Student: The target is a TIGR00725 family protein from Bacillota, possibly just one domain of it, and the binder is a nanobody. Here are the two sequences, each numbered simply by counting along the chain.
Target: MKIMIAGAWDETNENLLSSAFQIAKVAAEKKHIIITGGGTGIPNSATHGALAVNGISIAYSNEGHCEGGHEPATFRVATEMGWDGRSVLAVKSSDLLIVIGGCNGTLNEITLAYLNNIPIWVLEDSSEMICRLKNFLYEGKYIDKRKNVEIEFFNSAQSMIEKLNSKNILQN
Starting nanobody: QVQLVESGGGLVQAGGSLRLSCAASGFTVKKKQLYWYRQAPGKEREWVAAILDEGDETEYADSVKGRFTISRDNAKNTVYLQMNSLKPEDTAVYYCYVDDGKDYWGQGTQVTVSA

This is the structural model for those sequences.
């Protein structure tokens, strides 16, 4: 699968950063491809998790091909589409969205995944936005009554890792 | 200001050992994800080792597994790379790296391994 790991570029909570590293590492061990928006914070930690096991990662950069800082991903896609346009490409390229914290940019990615019937896994209580989102949901798991996909909440990185190790990752 | 200063590089014969140090200022190395990278002549910079948050879990590139050890000393605010069984292929400039909302690199320290 192609698994996008989303969260804040300016994340400083070491437990969340470690969670991104370990989740990406386990996913890459299972031969999944790691997708991020590139840059610092959660994306950077996830990319290094994939590197730790010689995994494949793809960073969808908001910048052009001649710009940007260090990007350790296996492949870098220079979109030049801005923050929001890049997110469309990254999300729609993915088979699963994993969310670890984040703010409005991550909420945009959650709604993009929902609109495209891409499964969504969320680390519970990982940011204020995530806490508020949980209270917003129809029946505690859908963005609206169309019920496109269930937003699945995990109370720990370990519980996500356990599901990544299961045979039926995308069980409805 | 975040600063990283590497030291401990030098010339060593194949099979030898070196310990690199990365002295940090402007942030505390405790609980930080910290990395060593290296760049050989004519090659792109490549990841070598990582030390994770409070648990001090470590990860290594396949090319150095079993030979290199990353560690930290919180009292000295310093990260180390112990390099054993050195090979000519390990010849590179070694960089300490941290992501503290921005990419911070040291200036690097040269390691040269002679046959």
What does the binding site look like?

Tutor: It is a mixed surface. The target's helices offer Glu14, Asn15, Leu17, Ser18, Phe21, Gln22 and Lys25, then Asn44, Ser45, His48, Leu51 and Ala52. Its loops add Trp9, Asp10, Thr12, Thr40, Gly41, Asn54, His70 and Pro72. So there are greasy patches, polar groups and charges of both signs. Keep in mind that the structures are modelled, and every change in binding here is computed, not measured.

Student: The starting design is the first reference. One candidate carries Q33Y/D53T. What do those two binder residues do beforehand?

Tutor: Gln33, in CDR1, lies against the target's Leu17 and hydrogen-bonds to its backbone and to Ser45. Asp53, in CDR2, touches Glu14 and hydrogen-bonds to Ser18. With both swaps, the candidate is predicted to bind more weakly, so the reference stays. Tyr33 rests on Leu17 and Phe21 but makes neither hydrogen bond, and Thr53 hardly reaches Glu14. The binder also shifts, and its Lys32 loses a salt bridge with Glu14. Lost polar contacts probably outweigh the added ring contact.

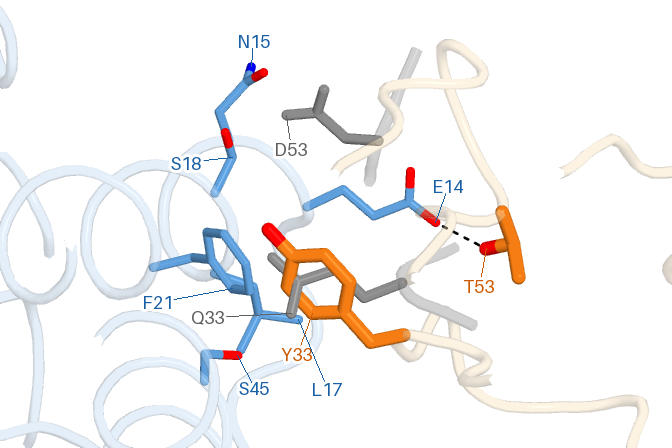
Q33Y/D53T with the target's Glu14, Asn15, Leu17, Ser18, Phe21 and Ser45; the old side chains are gray, the new ones orange and the target's residues blue. Each close-up shows one of several predicted models, with close polar atoms joined by dashes; a bond that most other predictions lack is treated as absent in the text.

Student: Next is D53N/E57L, both in CDR2. Asp53 we know; what about Glu57?

Tutor: Glu57 hydrogen-bonds to the target's Gln22. This candidate comes out behind in the prediction, and the reference is unchanged. Asn53 still touches Glu14 but loses the Ser18 hydrogen bond, while Leu57 makes only slight contact with Ser18 and Gln22. Leucine cannot replace a side-chain hydrogen bond, which may be part of the cost, though the pair can't be split.

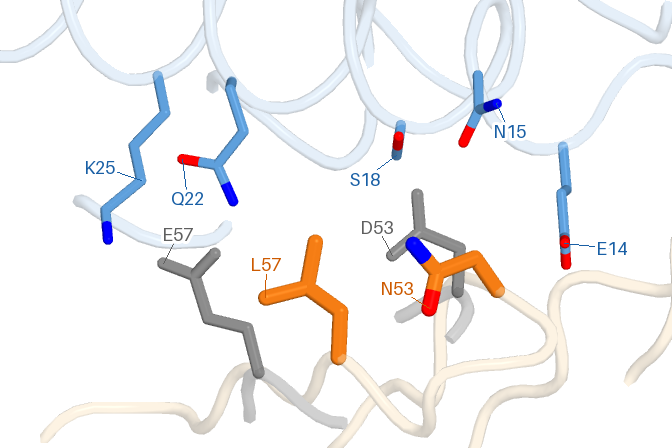
D53N/E57L with the target's Glu14, Asn15, Ser18, Gln22 and Lys25.

Student: Then K31N/Y97T, one swap in CDR1 and one in CDR3?

Tutor: Lys31 lies along the target's Glu14, and Tyr97 hydrogen-bonds to Asn44. Predicted affinity is far lower, and the reference holds. The model settles on no reliable arrangement, so there are no new contacts to read. Threonine is much smaller than tyrosine and asparagine lacks lysine's charge; either loss could matter.

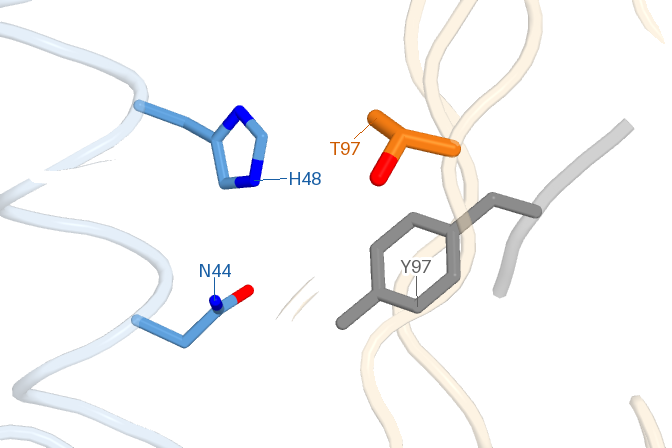
Y97T with the target's Asn44 and His48.

Student: What if position 97 keeps a large ring? Q33N/Y97W does that, and shortens the Gln33 that contacts Leu17 and Ser45.

Tutor: Predicted affinity falls a long way, so this one isn't carried forward either. Again there is no trustworthy pose. Tryptophan is bulkier than tyrosine and lacks its hydroxyl, which may suit the spot near Asn44 poorly, but Q33N could share the blame.

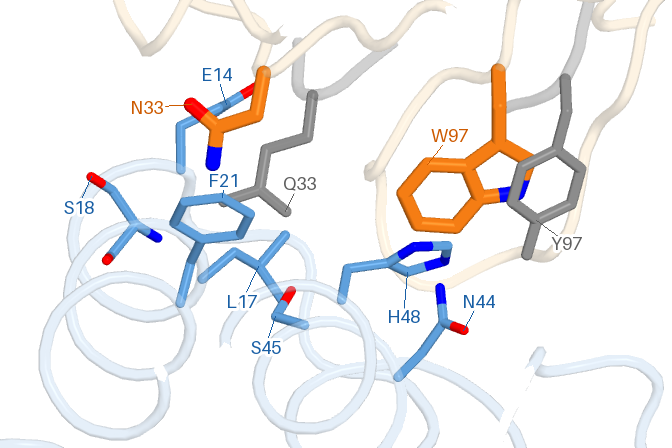
Q33N/Y97W with the target's Glu14, Leu17, Ser18, Phe21, Asn44, Ser45 and His48.

Student: K32A/Y97W pairs the same tryptophan with a different CDR1 swap. Lys32 has that salt bridge to Glu14, right?

Tutor: Yes, and Tyr97 has its hydrogen bond to Asn44. The candidate is predicted to bind much more weakly, leaving the reference in place. No dependable pose emerges. Alanine cannot pair with an acid, so a lost charge contact is one plausible reason, alongside the change at 97.

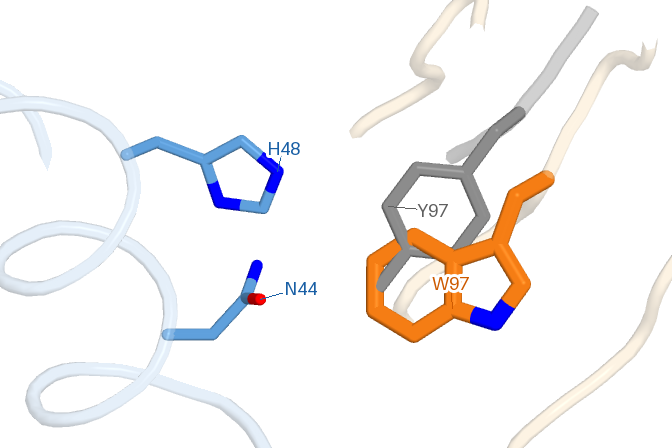
Y97W with the target's Asn44 and His48.

Student: D53N returns in D53N/E54K. Does Glu54 do anything in the reference?

Tutor: It has no steady contact with the target, while Asp53 touches Glu14 and Ser18. This candidate comes out ahead in the prediction and becomes the new reference. Asn53 now hydrogen-bonds to the backbone of Glu14, and Lys54 hydrogen-bonds to Asn15 and rests on Ser18. Replacing two acids near the target's Glu14 probably eases repulsion. Some contacts go, including the Lys32 salt bridge, and the two swaps' shares remain unknown.

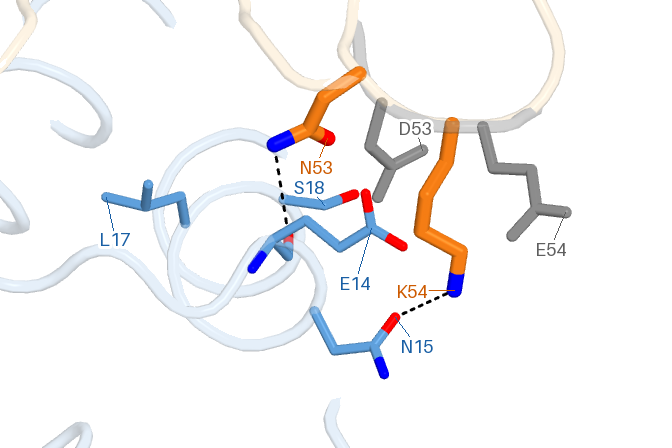
D53N/E54K with the target's Glu14, Asn15, Leu17 and Ser18.

Student: On that new reference comes E57P/Y97F. The phenylalanine differs from tyrosine only by the hydroxyl.

Tutor: Beforehand, Glu57 hydrogen-bonds to Gln22, and Tyr97 hydrogen-bonds to Asn44 and leans on His70. Predicted affinity drops sharply, so the reference stays. No pose is reliable. Phenylalanine cannot make tyrosine's side-chain hydrogen bond, while proline is rigid and can't match glutamate's; either may contribute.

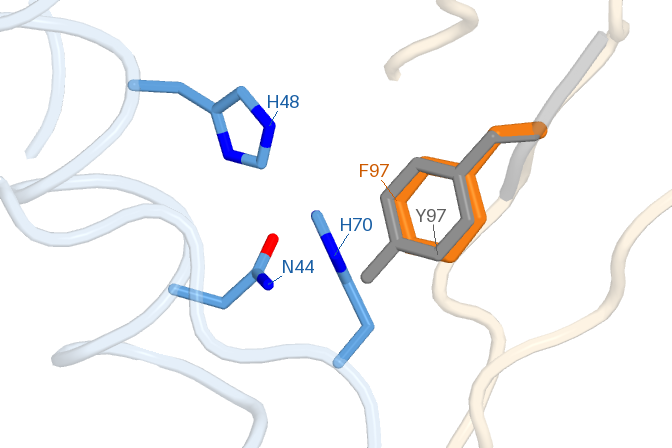
Y97F, laid onto the earlier design's pose, with the target's Asn44, His48 and His70.

Student: Now K32R/G101K, in CDR1 and CDR3. What is there to replace?

Tutor: Little. Lys32 has no steady target contact in this reference, and Gly101 only grazes Trp9 and Thr40. The candidate is predicted to bind more tightly and is carried forward as the reference. Lys101 now lies against Asp10 and Thr12, whereas Arg32 still finds no steady partner. A positive side chain beside the target's Asp10 is a sensible explanation, though not proof that G101K does all the work.

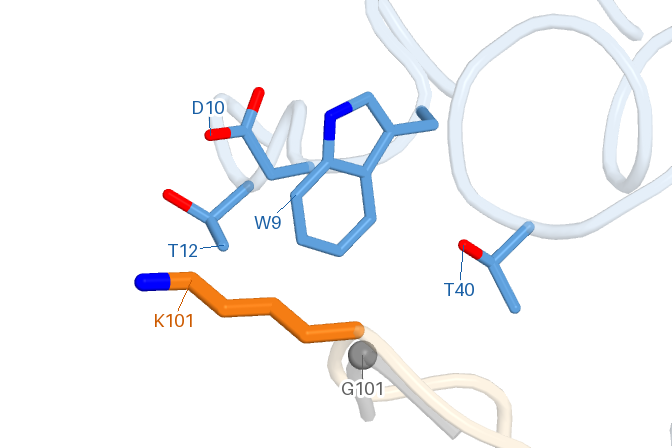
G101K with the target's Trp9, Asp10, Thr12 and Thr40.

Student: L52D/Y97F puts a charge in CDR2 and brings back the phenylalanine. What does Leu52 touch?

Tutor: Leu52 sits against the target's Phe21, and Tyr97 hydrogen-bonds to Asn44. Predicted affinity is much lower, and the reference is kept. The pose is not reliable. A charged aspartate is a poor match for greasy Phe21, and the hydroxyl at 97 is missing again.

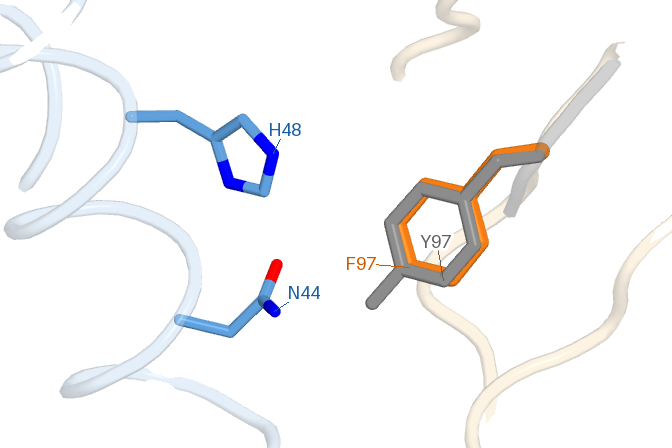
Y97F, laid onto the earlier design's pose, with the target's Asn44 and His48.

Student: Y97T/D99N works entirely within CDR3. What does Asp99 contribute?

Tutor: It touches Thr40 and Asn44 and hydrogen-bonds to the backbone of Gly41, next to Tyr97's bond to Asn44. The pair falls far behind in the prediction, so nothing is carried forward. With no confident arrangement, the contacts can't explain why. Asparagine is close in size to aspartate but uncharged, so the charge may matter.

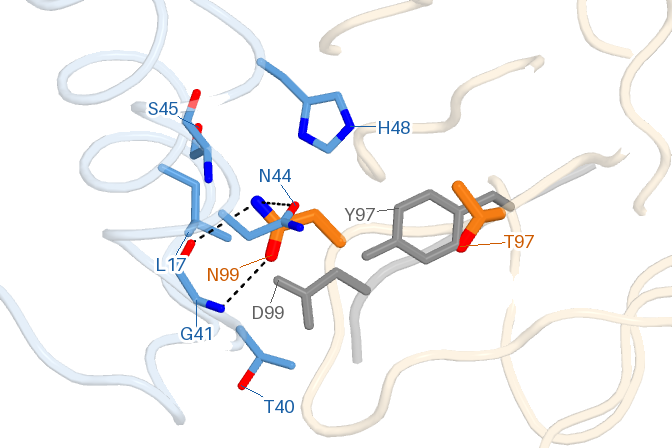
Y97T/D99N with the target's Leu17, Thr40, Gly41, Asn44, Ser45 and His48.

Student: Q33L/G55D makes position 33 greasy. What is lost?

Tutor: Gln33 lies on Leu17 and hydrogen-bonds to Ser45 and to the backbone of Ser18; Gly55, in CDR2, has no steady contact. Even so, predicted affinity rises, and this becomes the reference. Leu33 rests on Leu17 and Ser18, Arg32 gains a salt bridge with Glu14, and Leu52 reaches Gln22. Leucine against leucine is a good greasy match. Asp55 touches nothing steadily, so its part is unclear.

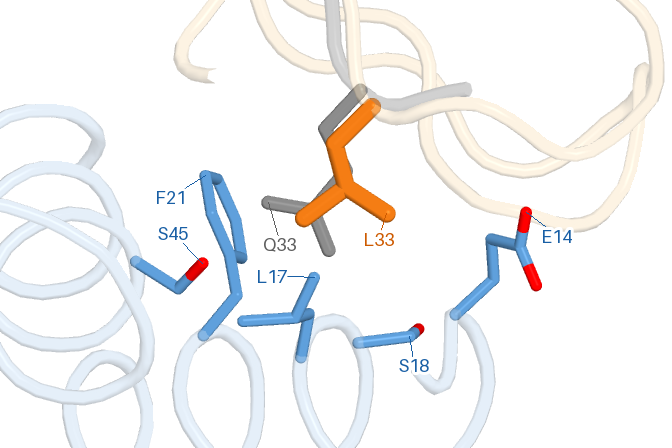
Q33L with the target's Glu14, Leu17, Ser18, Phe21 and Ser45.

Student: L52Q/N53F exchanges greasy and polar at neighbouring CDR2 positions. What do they hold now?

Tutor: Leu52 contacts Phe21 and Gln22. Asn53 touches Glu14 and Ser18 and hydrogen-bonds to Asn15 and Ser18. The candidate is predicted to bind far more weakly, and the reference remains. Gln52 keeps only Phe21; Phe53 touches Glu14, Leu17 and Ser18 without those hydrogen bonds, and Arg32's salt bridge disappears. Polarity now seems mismatched at both positions.

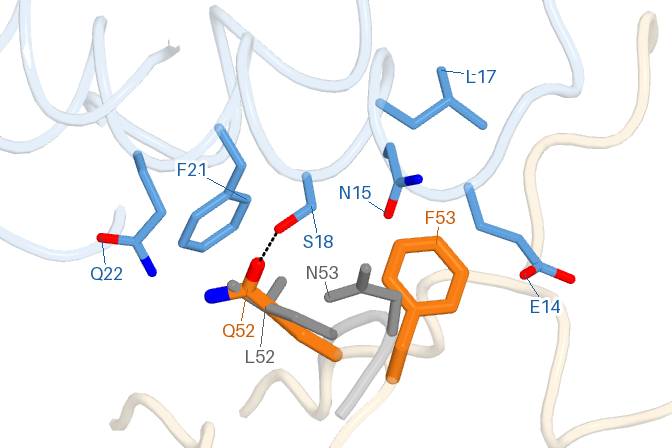
L52Q/N53F with the target's Glu14, Asn15, Leu17, Ser18, Phe21 and Gln22.

Student: R32K/K102L is next. Arg32 has its salt bridge with Glu14; does Lys102 matter?

Tutor: Lys102, in CDR3, only brushes Thr40. Predicted affinity is essentially unchanged, so the reference stays. Lys32 makes the same salt bridge and Leu102 the same faint contact. Either positive side chain seems to serve opposite Glu14.

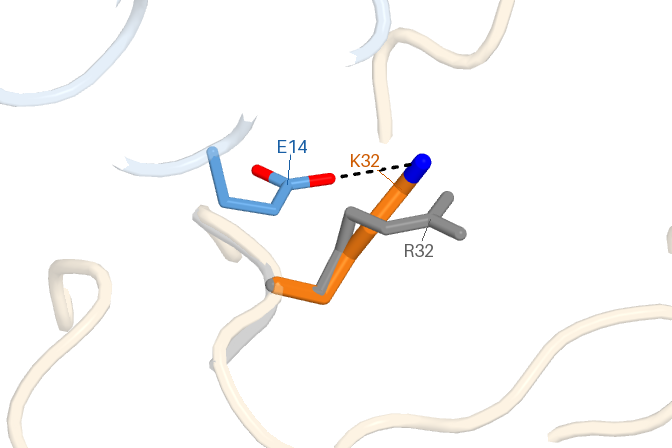
R32K with the target's Glu14.

Student: L52I/D99L combines a subtle swap with a drastic one?

Tutor: In size and polarity, yes. Leu52 contacts Phe21 and Gln22, while Asp99 touches Thr40 and Asn44 and bonds to Gly41's backbone. Predicted affinity falls steeply, and the reference survives. No reliable pose appears. Leucine cannot make aspartate's hydrogen bond, a likely problem, but isoleucine's effect can't be separated.

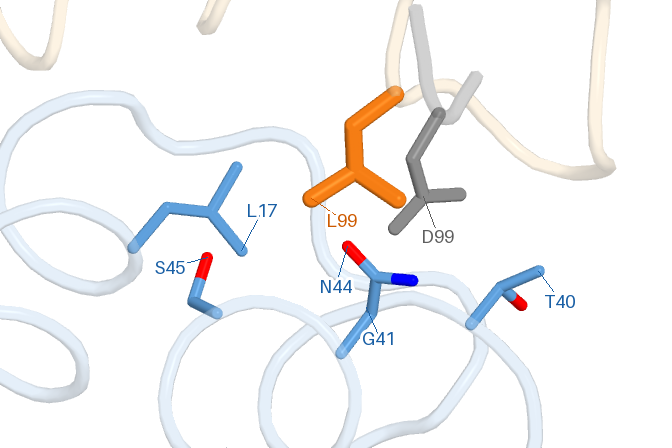
D99L with the target's Leu17, Thr40, Gly41, Asn44 and Ser45.

Student: And Y97L/D103G, both in CDR3?

Tutor: Tyr97 hydrogen-bonds to Asn44; Asp103 has only faint contact with Thr40, Asn44 and His70. The candidate comes out far behind in the prediction and is not kept. Its pose is unreliable too. Leucine offers neither ring nor hydroxyl, which probably hurts, though D103G may add to it.

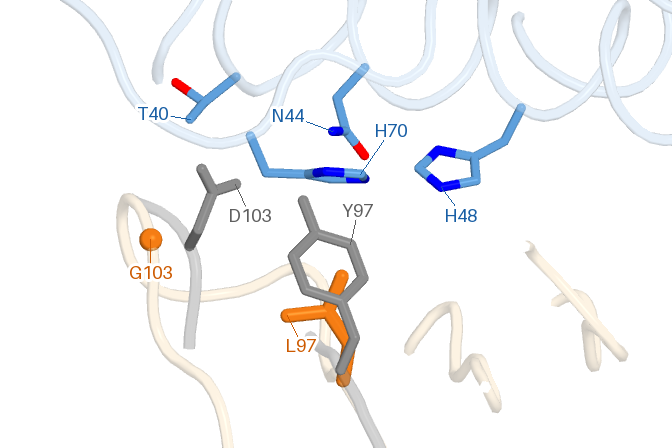
Y97L/D103G, laid onto the earlier design's pose, with the target's Thr40, Asn44, His48 and His70.

Student: So which design finishes as the overall best?

Tutor: The one carrying K32R, Q33L, D53N, E54K, G55D and G101K. Its predicted affinity is far higher than the starting design's, and its modelled interface is confident.
Final nanobody: QVQLVESGGGLVQAGGSLRLSCAASGFTVKKRLLYWYRQAPGKEREWVAAILNKDDETEYADSVKGRFTISRDNAKNTVYLQMNSLKPEDTAVYYCYVDDKKDYWGQGTQVTVSA

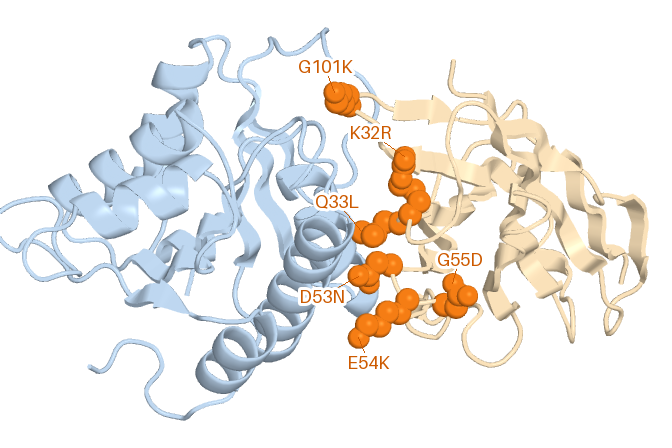
The whole final complex, target pale blue and binder pale orange, with the side chains that differ from the start as orange spheres.

Student: What does this target want from a binder, then?

Tutor: The predictions favor matching each patch. In CDR1, a positive residue at 32 suits the target's Glu14, with arginine and lysine about equal, and leucine at 33 suits Leu17; tyrosine and asparagine there appear only in weaker candidates. In CDR2, keep leucine at 52 against Phe21, since aspartate, glutamine and isoleucine all come in much weaker pairs. Position 53 favors a small polar residue near Glu14, Asn15 and Ser18, not phenylalanine, but asparagine's benefit depends on its company: it trails with E57L and leads with E54K.

In CDR3, keep Tyr97 by Asn44 and Asp99 by Gly41. Every pair that changes either is far weaker, though no swap there is tested alone. Lysine at 101 looks useful beside Asp10. Above all, avoid acids crowding Glu14, charge against Phe21, and the loss of CDR3's polar contacts.